Researcher: The target is thioredoxin, and the starting design is a minibinder of 82 residues.

Target sequence: MLVHPVKDETFREEVLNHNLPVLVDFWAPWCGPCRMVSSIVDQVAEEYAASIKVVKVNTDENPSTASEYGIRSIPTLMIFKDGQRVDTVIGAVPRTTLSNTLSKYIK

Starting design: DDDDDDNANGNRVYRLDQILDGKVIFLLIVRRRGGKLTPSIEPLDPKIKIQSAKPKKDHVDVVFKDKDGDPVVTVFLLDDNR

Here is the predicted structure of the unmutated complex.
Amino acid sequence: MLVHPVKDETFREEVLNHNLPVLVDFWAPWCGPCRMVSSIVDQVAEEYAASIKVVKVNTDENPSTASEYGIRSIPTLMIFKDGQRVDTVIGAVPRTTLSNTLSKYIK
Amino acid sequence: DDDDDDNANGNRVYRLDQILDGKVIFLLIVRRRGGKLTPSIEPLDPKIKIQSAKPKKDHVDVVFKDKDGDPVVTVFLLDDNR
């Protein structure tokens, strides 16, 4: 599995200190649209495996990270590069929307 | 995760922006009365078509079509710590 969970305690190390762009999927188990997006995120993680890191953050279990980044709706996808949030995709969007957004930050 | 709003005898109002491509495209207003959620949406971008706003126990599911006509589904979290 290329997409693995990240916790409040490990977010800095896994996301902010990573040398490739990191796509972060903020989700919750009860969120139906989040499960639809999870399938798209898995496909993207496979397609861009050499170019990005993909992680997921369960907002129910990791409230400090969710609060720090102002997560007011789910699913929310954030792109981090060089320790900084560079983009945000809010809602369950088509795969092409996600791919087009990611292409701005990878070769 | 503690709710301590003085007007929280079952009556709260939440104001939540939906952002797409860095632009606020609508405002979701949710009124909580006696545990019941009543959502309303103020559209701000005329290219965005609101399809539904469905209240649940502690969140609101919104479906809209983006400028290309593609459906977007967003679940708004109602948390007094926002």

How does the binder sit?

Modeller: Every structure and outcome here is a computed prediction, untested by experiment. The binder's sixth strand lies along the target's loops, with Val73, Val75 and Leu77 making backbone hydrogen bonds to target Ala92, Ile74 and Arg72, respectively. Their side chains cover a largely nonpolar patch that includes target Trp30, Pro33 and Ile74.

Researcher: Do H59M, D70I and V75Y together strengthen or weaken the predicted complex?

Modeller: They weaken it greatly in the prediction. Binder His59 rests on target Trp30, binder Asp70 on target Pro94, and binder Val75 among target Trp30, Cys31, Pro33 and Ile74. The variant has no reliable placement. Tyrosine may be too large there, but this trial cannot separate the mutations.

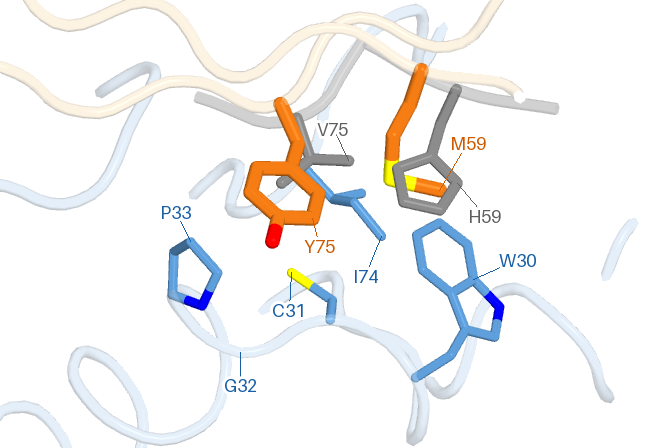
V75Y and H59M near target Trp30, Pro33 and Ile74, with old side chains gray, new ones orange and target residues blue. Dashes in these pictures mark polar contacts in a single prediction; the discussion ignores those that don't recur across predictions.

Researcher: Relative to the running best, still the start, is the F76D, L77Y, R82E variant modelled as tighter or looser?

Modeller: Looser, by prediction. Binder Phe76 lies against target Ser73, while binder Leu77 and Arg82 both touch target Arg72. Glutamate might relieve the repulsion between the arginines, but the combination cannot be placed with confidence, so its contacts are unknown.

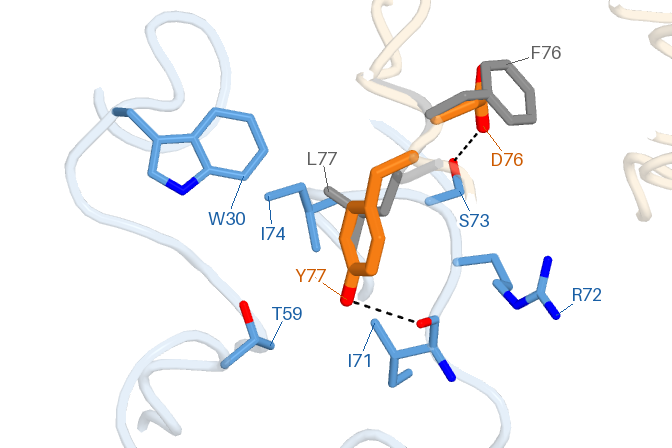
L77Y and F76D beside target Trp30, Arg72, Ser73 and Ile74.

Researcher: Is D2Y expected to bind worse than the running best?

Modeller: No, it is predicted to bind far better, and it becomes the running best. Neither residue at this binder loop position keeps contact with the target. Elsewhere, binder Gln18 gains a hydrogen bond to the backbone of target Ile90, and binder Leu77 gains contact with target Ser73. The effect appears indirect, and the contacts do not reveal how it arises.

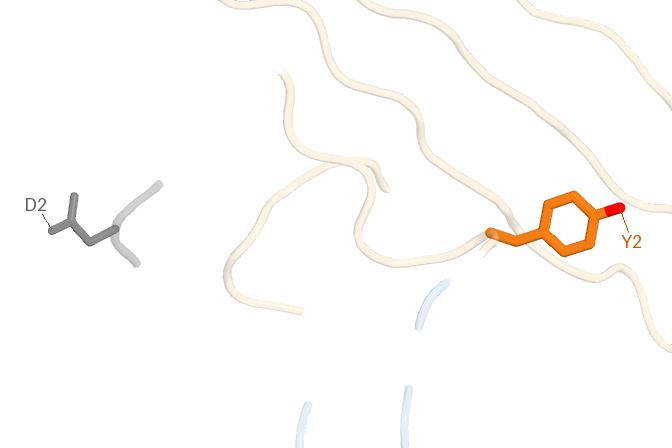
D2Y, with the earlier binder laid onto the variant's pose and no target residue close enough to draw.

Researcher: With Tyr2 carried forward, does P71V strengthen or weaken the modelled complex?

Modeller: The predicted complex is much weaker. Binder Pro71, in the sixth strand, only grazes target Ala92 and Pro94, yet valine leaves the docking uncertain. Proline's rigid ring may help shape the backbone here.

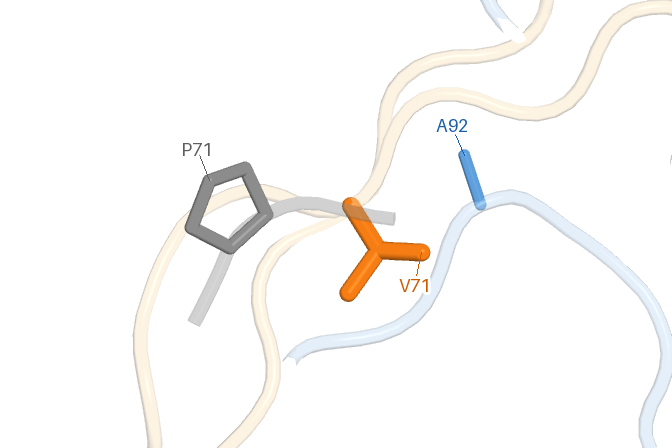
P71V near target Ala92, with the variant laid onto the earlier design's pose.

Researcher: Is V73Q predicted to be tighter or looser than the running best?

Modeller: Far looser, as modelled. Glutamine keeps valine's backbone bond to target Ala92 and contact with Pro33, and also reaches target Met36. Binder Asp17 gains a salt bridge to target Arg72, but binder Leu16, Gln18 and Val75 lose their links to target Arg72, Ile90 and Ile74, respectively. A longer side chain may unseat the strand.

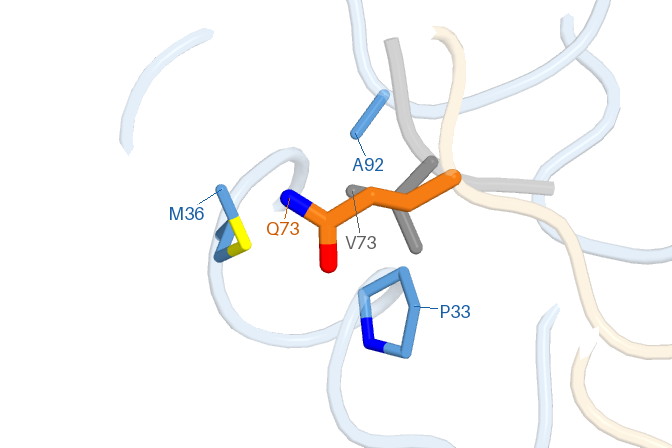
V73Q beside target Pro33, Met36 and Ala92.

Researcher: Is L77V computed to bind worse than the running best?

Modeller: Yes, its predicted binding is far worse. Valine keeps the backbone bond to target Arg72 and still touches target Trp30 and Ile74, but loses leucine's packing against Arg72 and Ser73. Both side chains are nonpolar, so leucine's reach seems to matter.

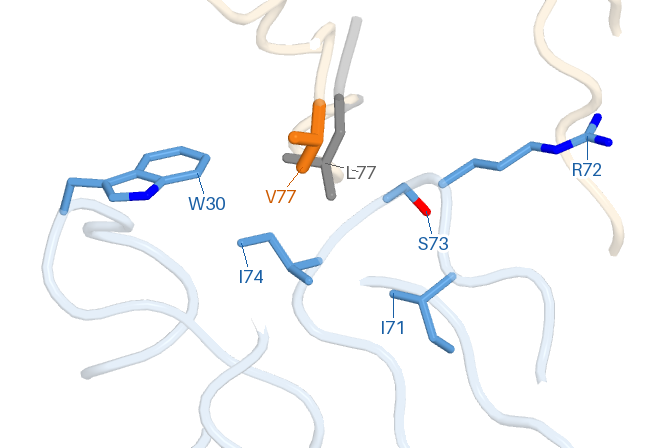
L77V among target Trp30, Arg72, Ser73 and Ile74.

Researcher: Do I19K, D70A and V73L strengthen or weaken the predicted complex?

Modeller: They are predicted to weaken it sharply. Binder Ile19, in the first strand, sits against target Ile90, and binder Asp70 against target Pro94; their replacements hardly reach those partners. Binder Leu73 extends to target Met36, and binder Val75 trades target Ile74 for Cys31. This resembles V73Q and hints at a size limit, though all three mutations could contribute.

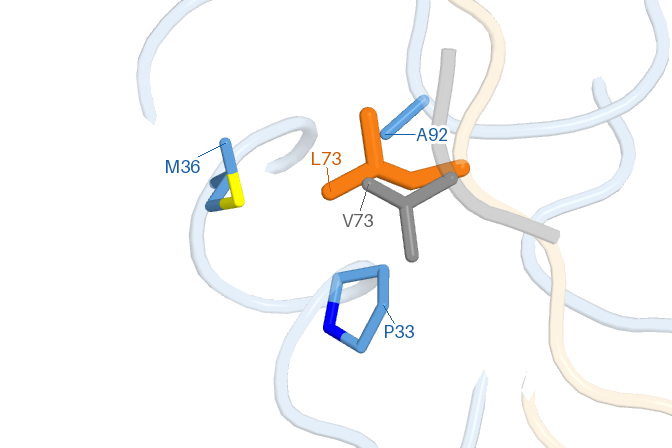
V73L beside target Pro33, Met36 and Ala92.

Researcher: Is the R15H, V75S, R82N variant modelled as tighter or looser?

Modeller: Much looser, by prediction. Binder Ser75 keeps its backbone bond and touches target Trp30, but gives up valine's packing against target Pro33 and Ile74. In the running best, binder Arg82 hydrogen-bonds to target Thr59 and forms a salt bridge with target Asp60; asparagine does neither. Binder His15 also lacks arginine's hydrogen bond to target Arg72. Any of these losses could matter.

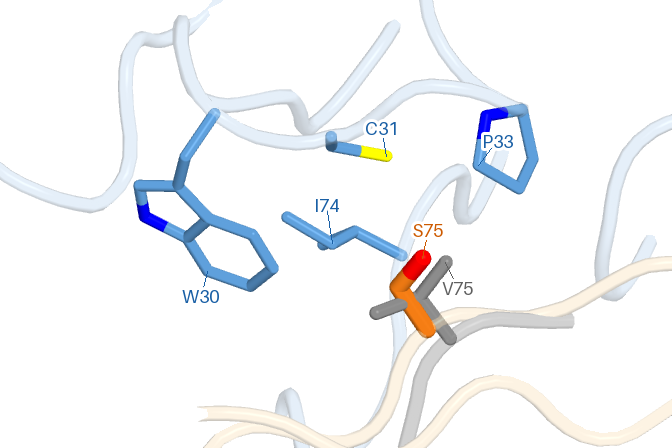
V75S among target Trp30, Cys31, Pro33 and Ile74.

Researcher: Is the H59W, D66L, F76Q variant expected to bind worse than the running best?

Modeller: Yes, far worse in the prediction. In the binder's fifth strand, His59 leans on target Trp30 and Asp66 brushes target Pro94, while in the sixth, Phe76 covers target Ser73. The variant has no dependable pose, so the cause is unresolved.

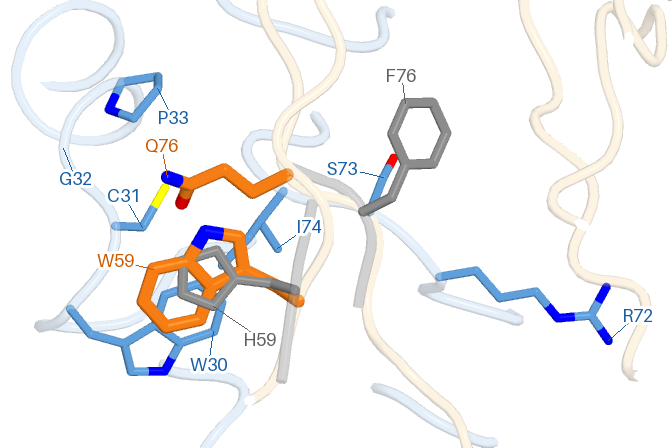
F76Q and H59W near target Trp30, Arg72 and Ser73.

Researcher: Do D3Q, P71L and F76N strengthen or weaken the modelled complex?

Modeller: The computed complex is far weaker. Binder Asp3 is a loop residue with no lasting target contact, and the variant's placement is uncertain. Losing binder Pro71 could suffice, judging by P71V, though removing the aromatic ring beside target Ser73 may add to the cost.

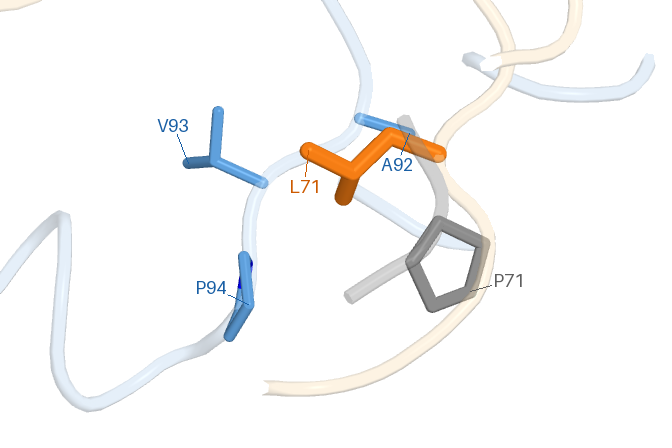
P71L beside target Ala92, Val93 and Pro94.

Researcher: Is the V24A, F26L, V72F variant predicted to be tighter or looser?

Modeller: Far looser, as computed. Binder Val72 fits against target Gly91 and Val93, whereas Val24 and Phe26, in the binder's second strand, make no sustained target contact. No convincing pose emerges. Phenylalanine may crowd the target's loop, or the other mutations may disturb the binder's fold.

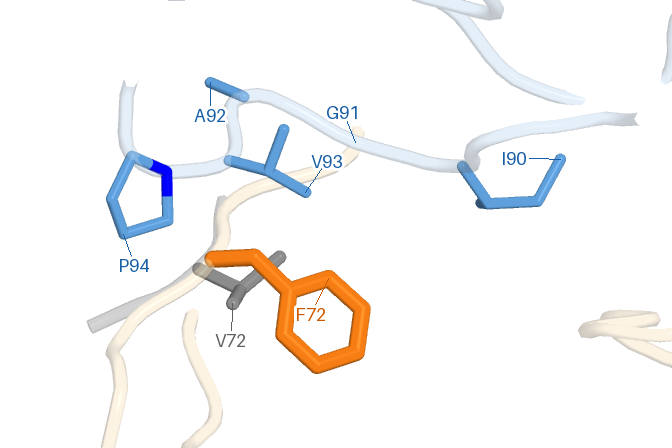
V72F beside target Gly91, Ala92 and Val93.

Researcher: Is V75F expected to bind worse than the running best?

Modeller: Yes, predicted binding is much worse. Valine nestles among target Trp30, Pro33 and Ile74, and with phenylalanine the binder has no trustworthy placement. This single mutation suggests that an aromatic ring cannot fit while the backbone stays bonded to target Ile74.

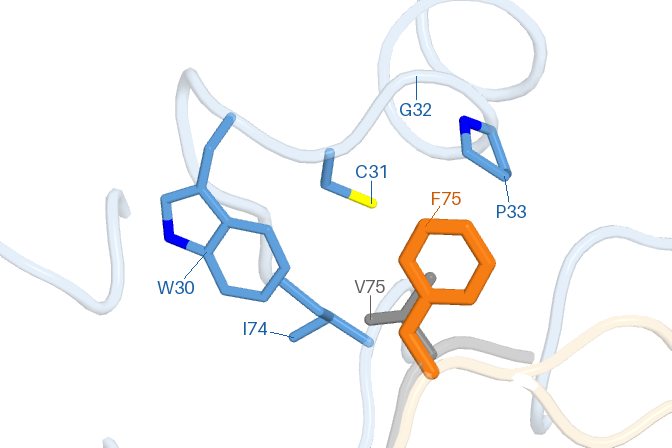
V75F among target Trp30, Pro33 and Ile74.

Researcher: Does D66H strengthen or weaken the predicted complex?

Modeller: It weakens the modelled complex greatly. Aspartate only skims target Pro94, and histidine holds no target contact. Binder Gln18 loses its bond to target Ile90, and binder Leu77 its contact with target Ser73. The small local change does not explain so large an effect.

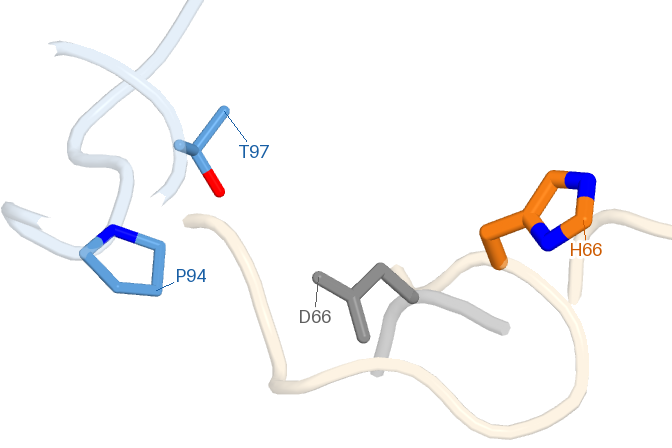
D66H near target Pro94 and Thr97.

Researcher: Is the Q18T, H59R, V73H variant modelled as tighter or looser?

Modeller: Much looser, in the prediction. Binder Thr18 touches target Ile90 without glutamine's hydrogen bond, and binder Arg59 still meets target Trp30. Binder His73 reaches target Met36 while binder Val75 loses its packing against target Ile74. That pattern recurs with each larger residue at binder position 73, although histidine's share is not isolated.

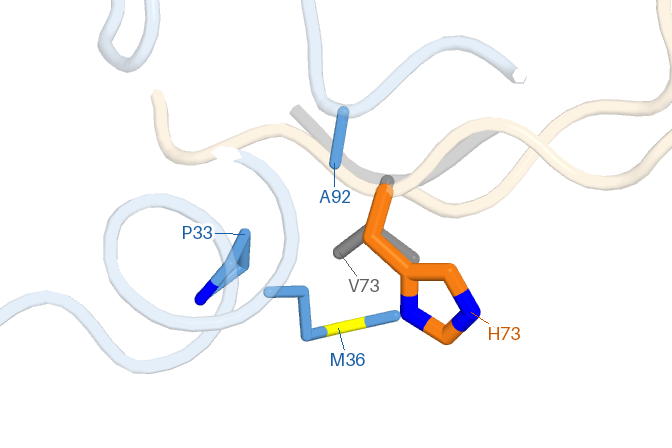
V73H beside target Pro33, Met36 and Ala92.

Researcher: Is I19W computed to bind worse than the running best?

Modeller: Yes, it is predicted to be far worse. Despite its size, tryptophan makes only glancing contact with target Ile90, where isoleucine sits snugly. The links from binder Gln18 to target Ile90 and from binder Leu77 to target Ser73 also disappear. The broad ring probably fits poorly.

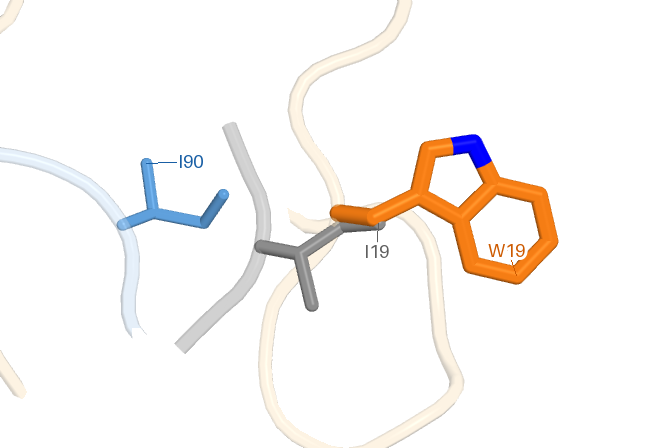
I19W beside target Ile90.

Researcher: Does R82E alone strengthen or weaken the modelled complex?

Modeller: It is predicted to weaken it severely. The binder's last residue exchanges its bonds to target Thr59 and Asp60 for a salt bridge with target Arg72. Binder Gln18 and Leu77 again let go of target Ile90 and Ser73. The new charge pair apparently cannot make up for those losses.

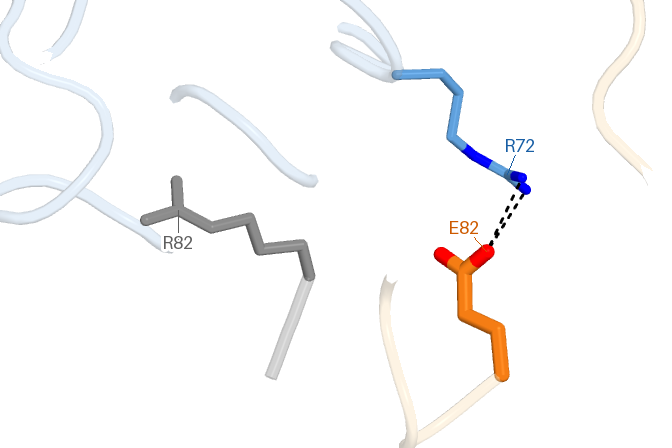
R82E near target Arg72, with the earlier binder laid onto the variant's pose.

Researcher: Is R82T predicted to be tighter or looser than the running best?

Modeller: Far looser, as modelled. Threonine loses arginine's bonds and finds no stable partner. Binder Leu16, Gln18 and Asp70 also lose their links to target Arg72, Ile90 and Pro94, respectively. A long, positive side chain here may help orient the binder.

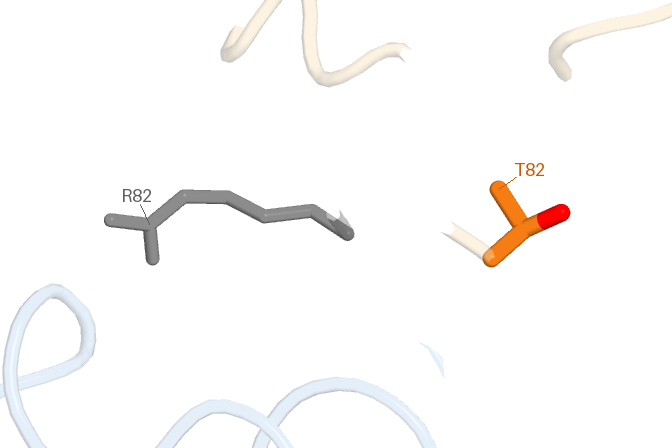
R82T, with the earlier binder laid onto the variant's pose and no target residue close enough to draw.

Researcher: Is the L16D, P43I, K54T variant expected to bind worse than the running best?

Modeller: No, its predicted binding is better, and all three mutations are kept. In the binder's first strand, Asp16 retains leucine's contact with target Arg72 and adds a salt bridge to it. Binder positions 43 and 54, in the third and fourth strands, have no persistent target contact before or after. The charge pair is a plausible cause, but no variant isolates it.

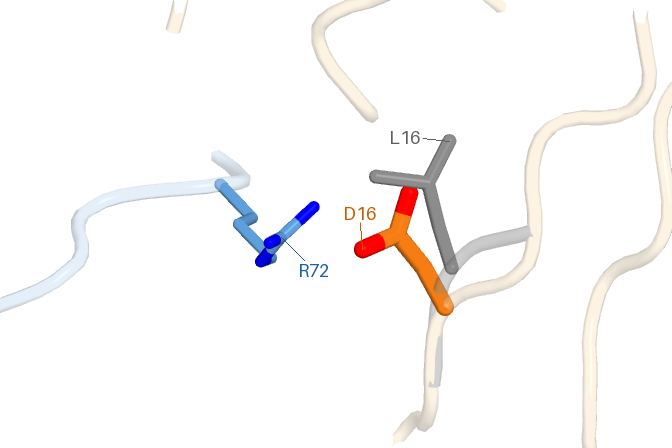
L16D beside target Arg72.

Researcher: Which design is best overall?

Modeller: The one carrying D2Y, L16D, P43I and K54T. It is predicted to bind far better than the start, and its interface is modelled with confidence.

Final design: DYDDDDNANGNRVYRDDQILDGKVIFLLIVRRRGGKLTPSIEILDPKIKIQSATPKKDHVDVVFKDKDGDPVVTVFLLDDNR

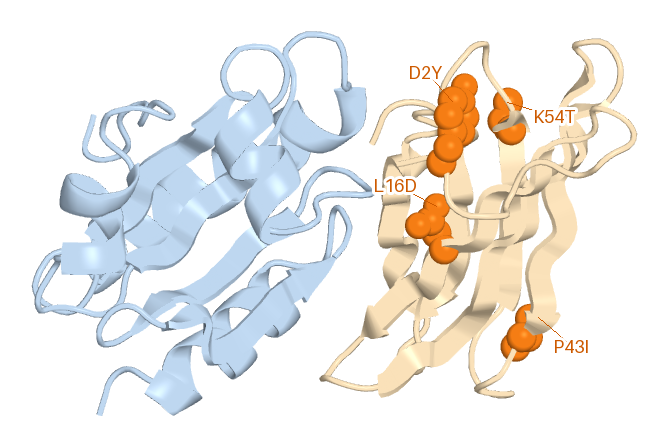
The whole final complex, with the target pale blue, the binder pale orange and the side chains changed by D2Y, L16D, P43I and K54T as orange spheres.

Researcher: What does this target want from a binder?

Modeller: The predictions favor a strand bonded to the backbones of target Arg72, Ile74 and Ala92. On the binder, they favor compact valines at 72, 73 and 75, the longer leucine at 77, and proline at 71. Around that core, binder His59 and Phe76 cover target Trp30 and Ser73, binder Gln18 and Ile19 engage target Ile90, and binder Asp16 complements the charge of target Arg72.

They also favor binder Tyr2 and Asp66, for unclear reasons, and binder Arg82, although in the final design it lies beside target Arg72 again, so its salt bridge to target Asp60 may be dispensable. They argue against larger side chains at binder position 73, aromatic rings at 19 or 75, shortening Leu77, and replacing Pro71 or Arg82.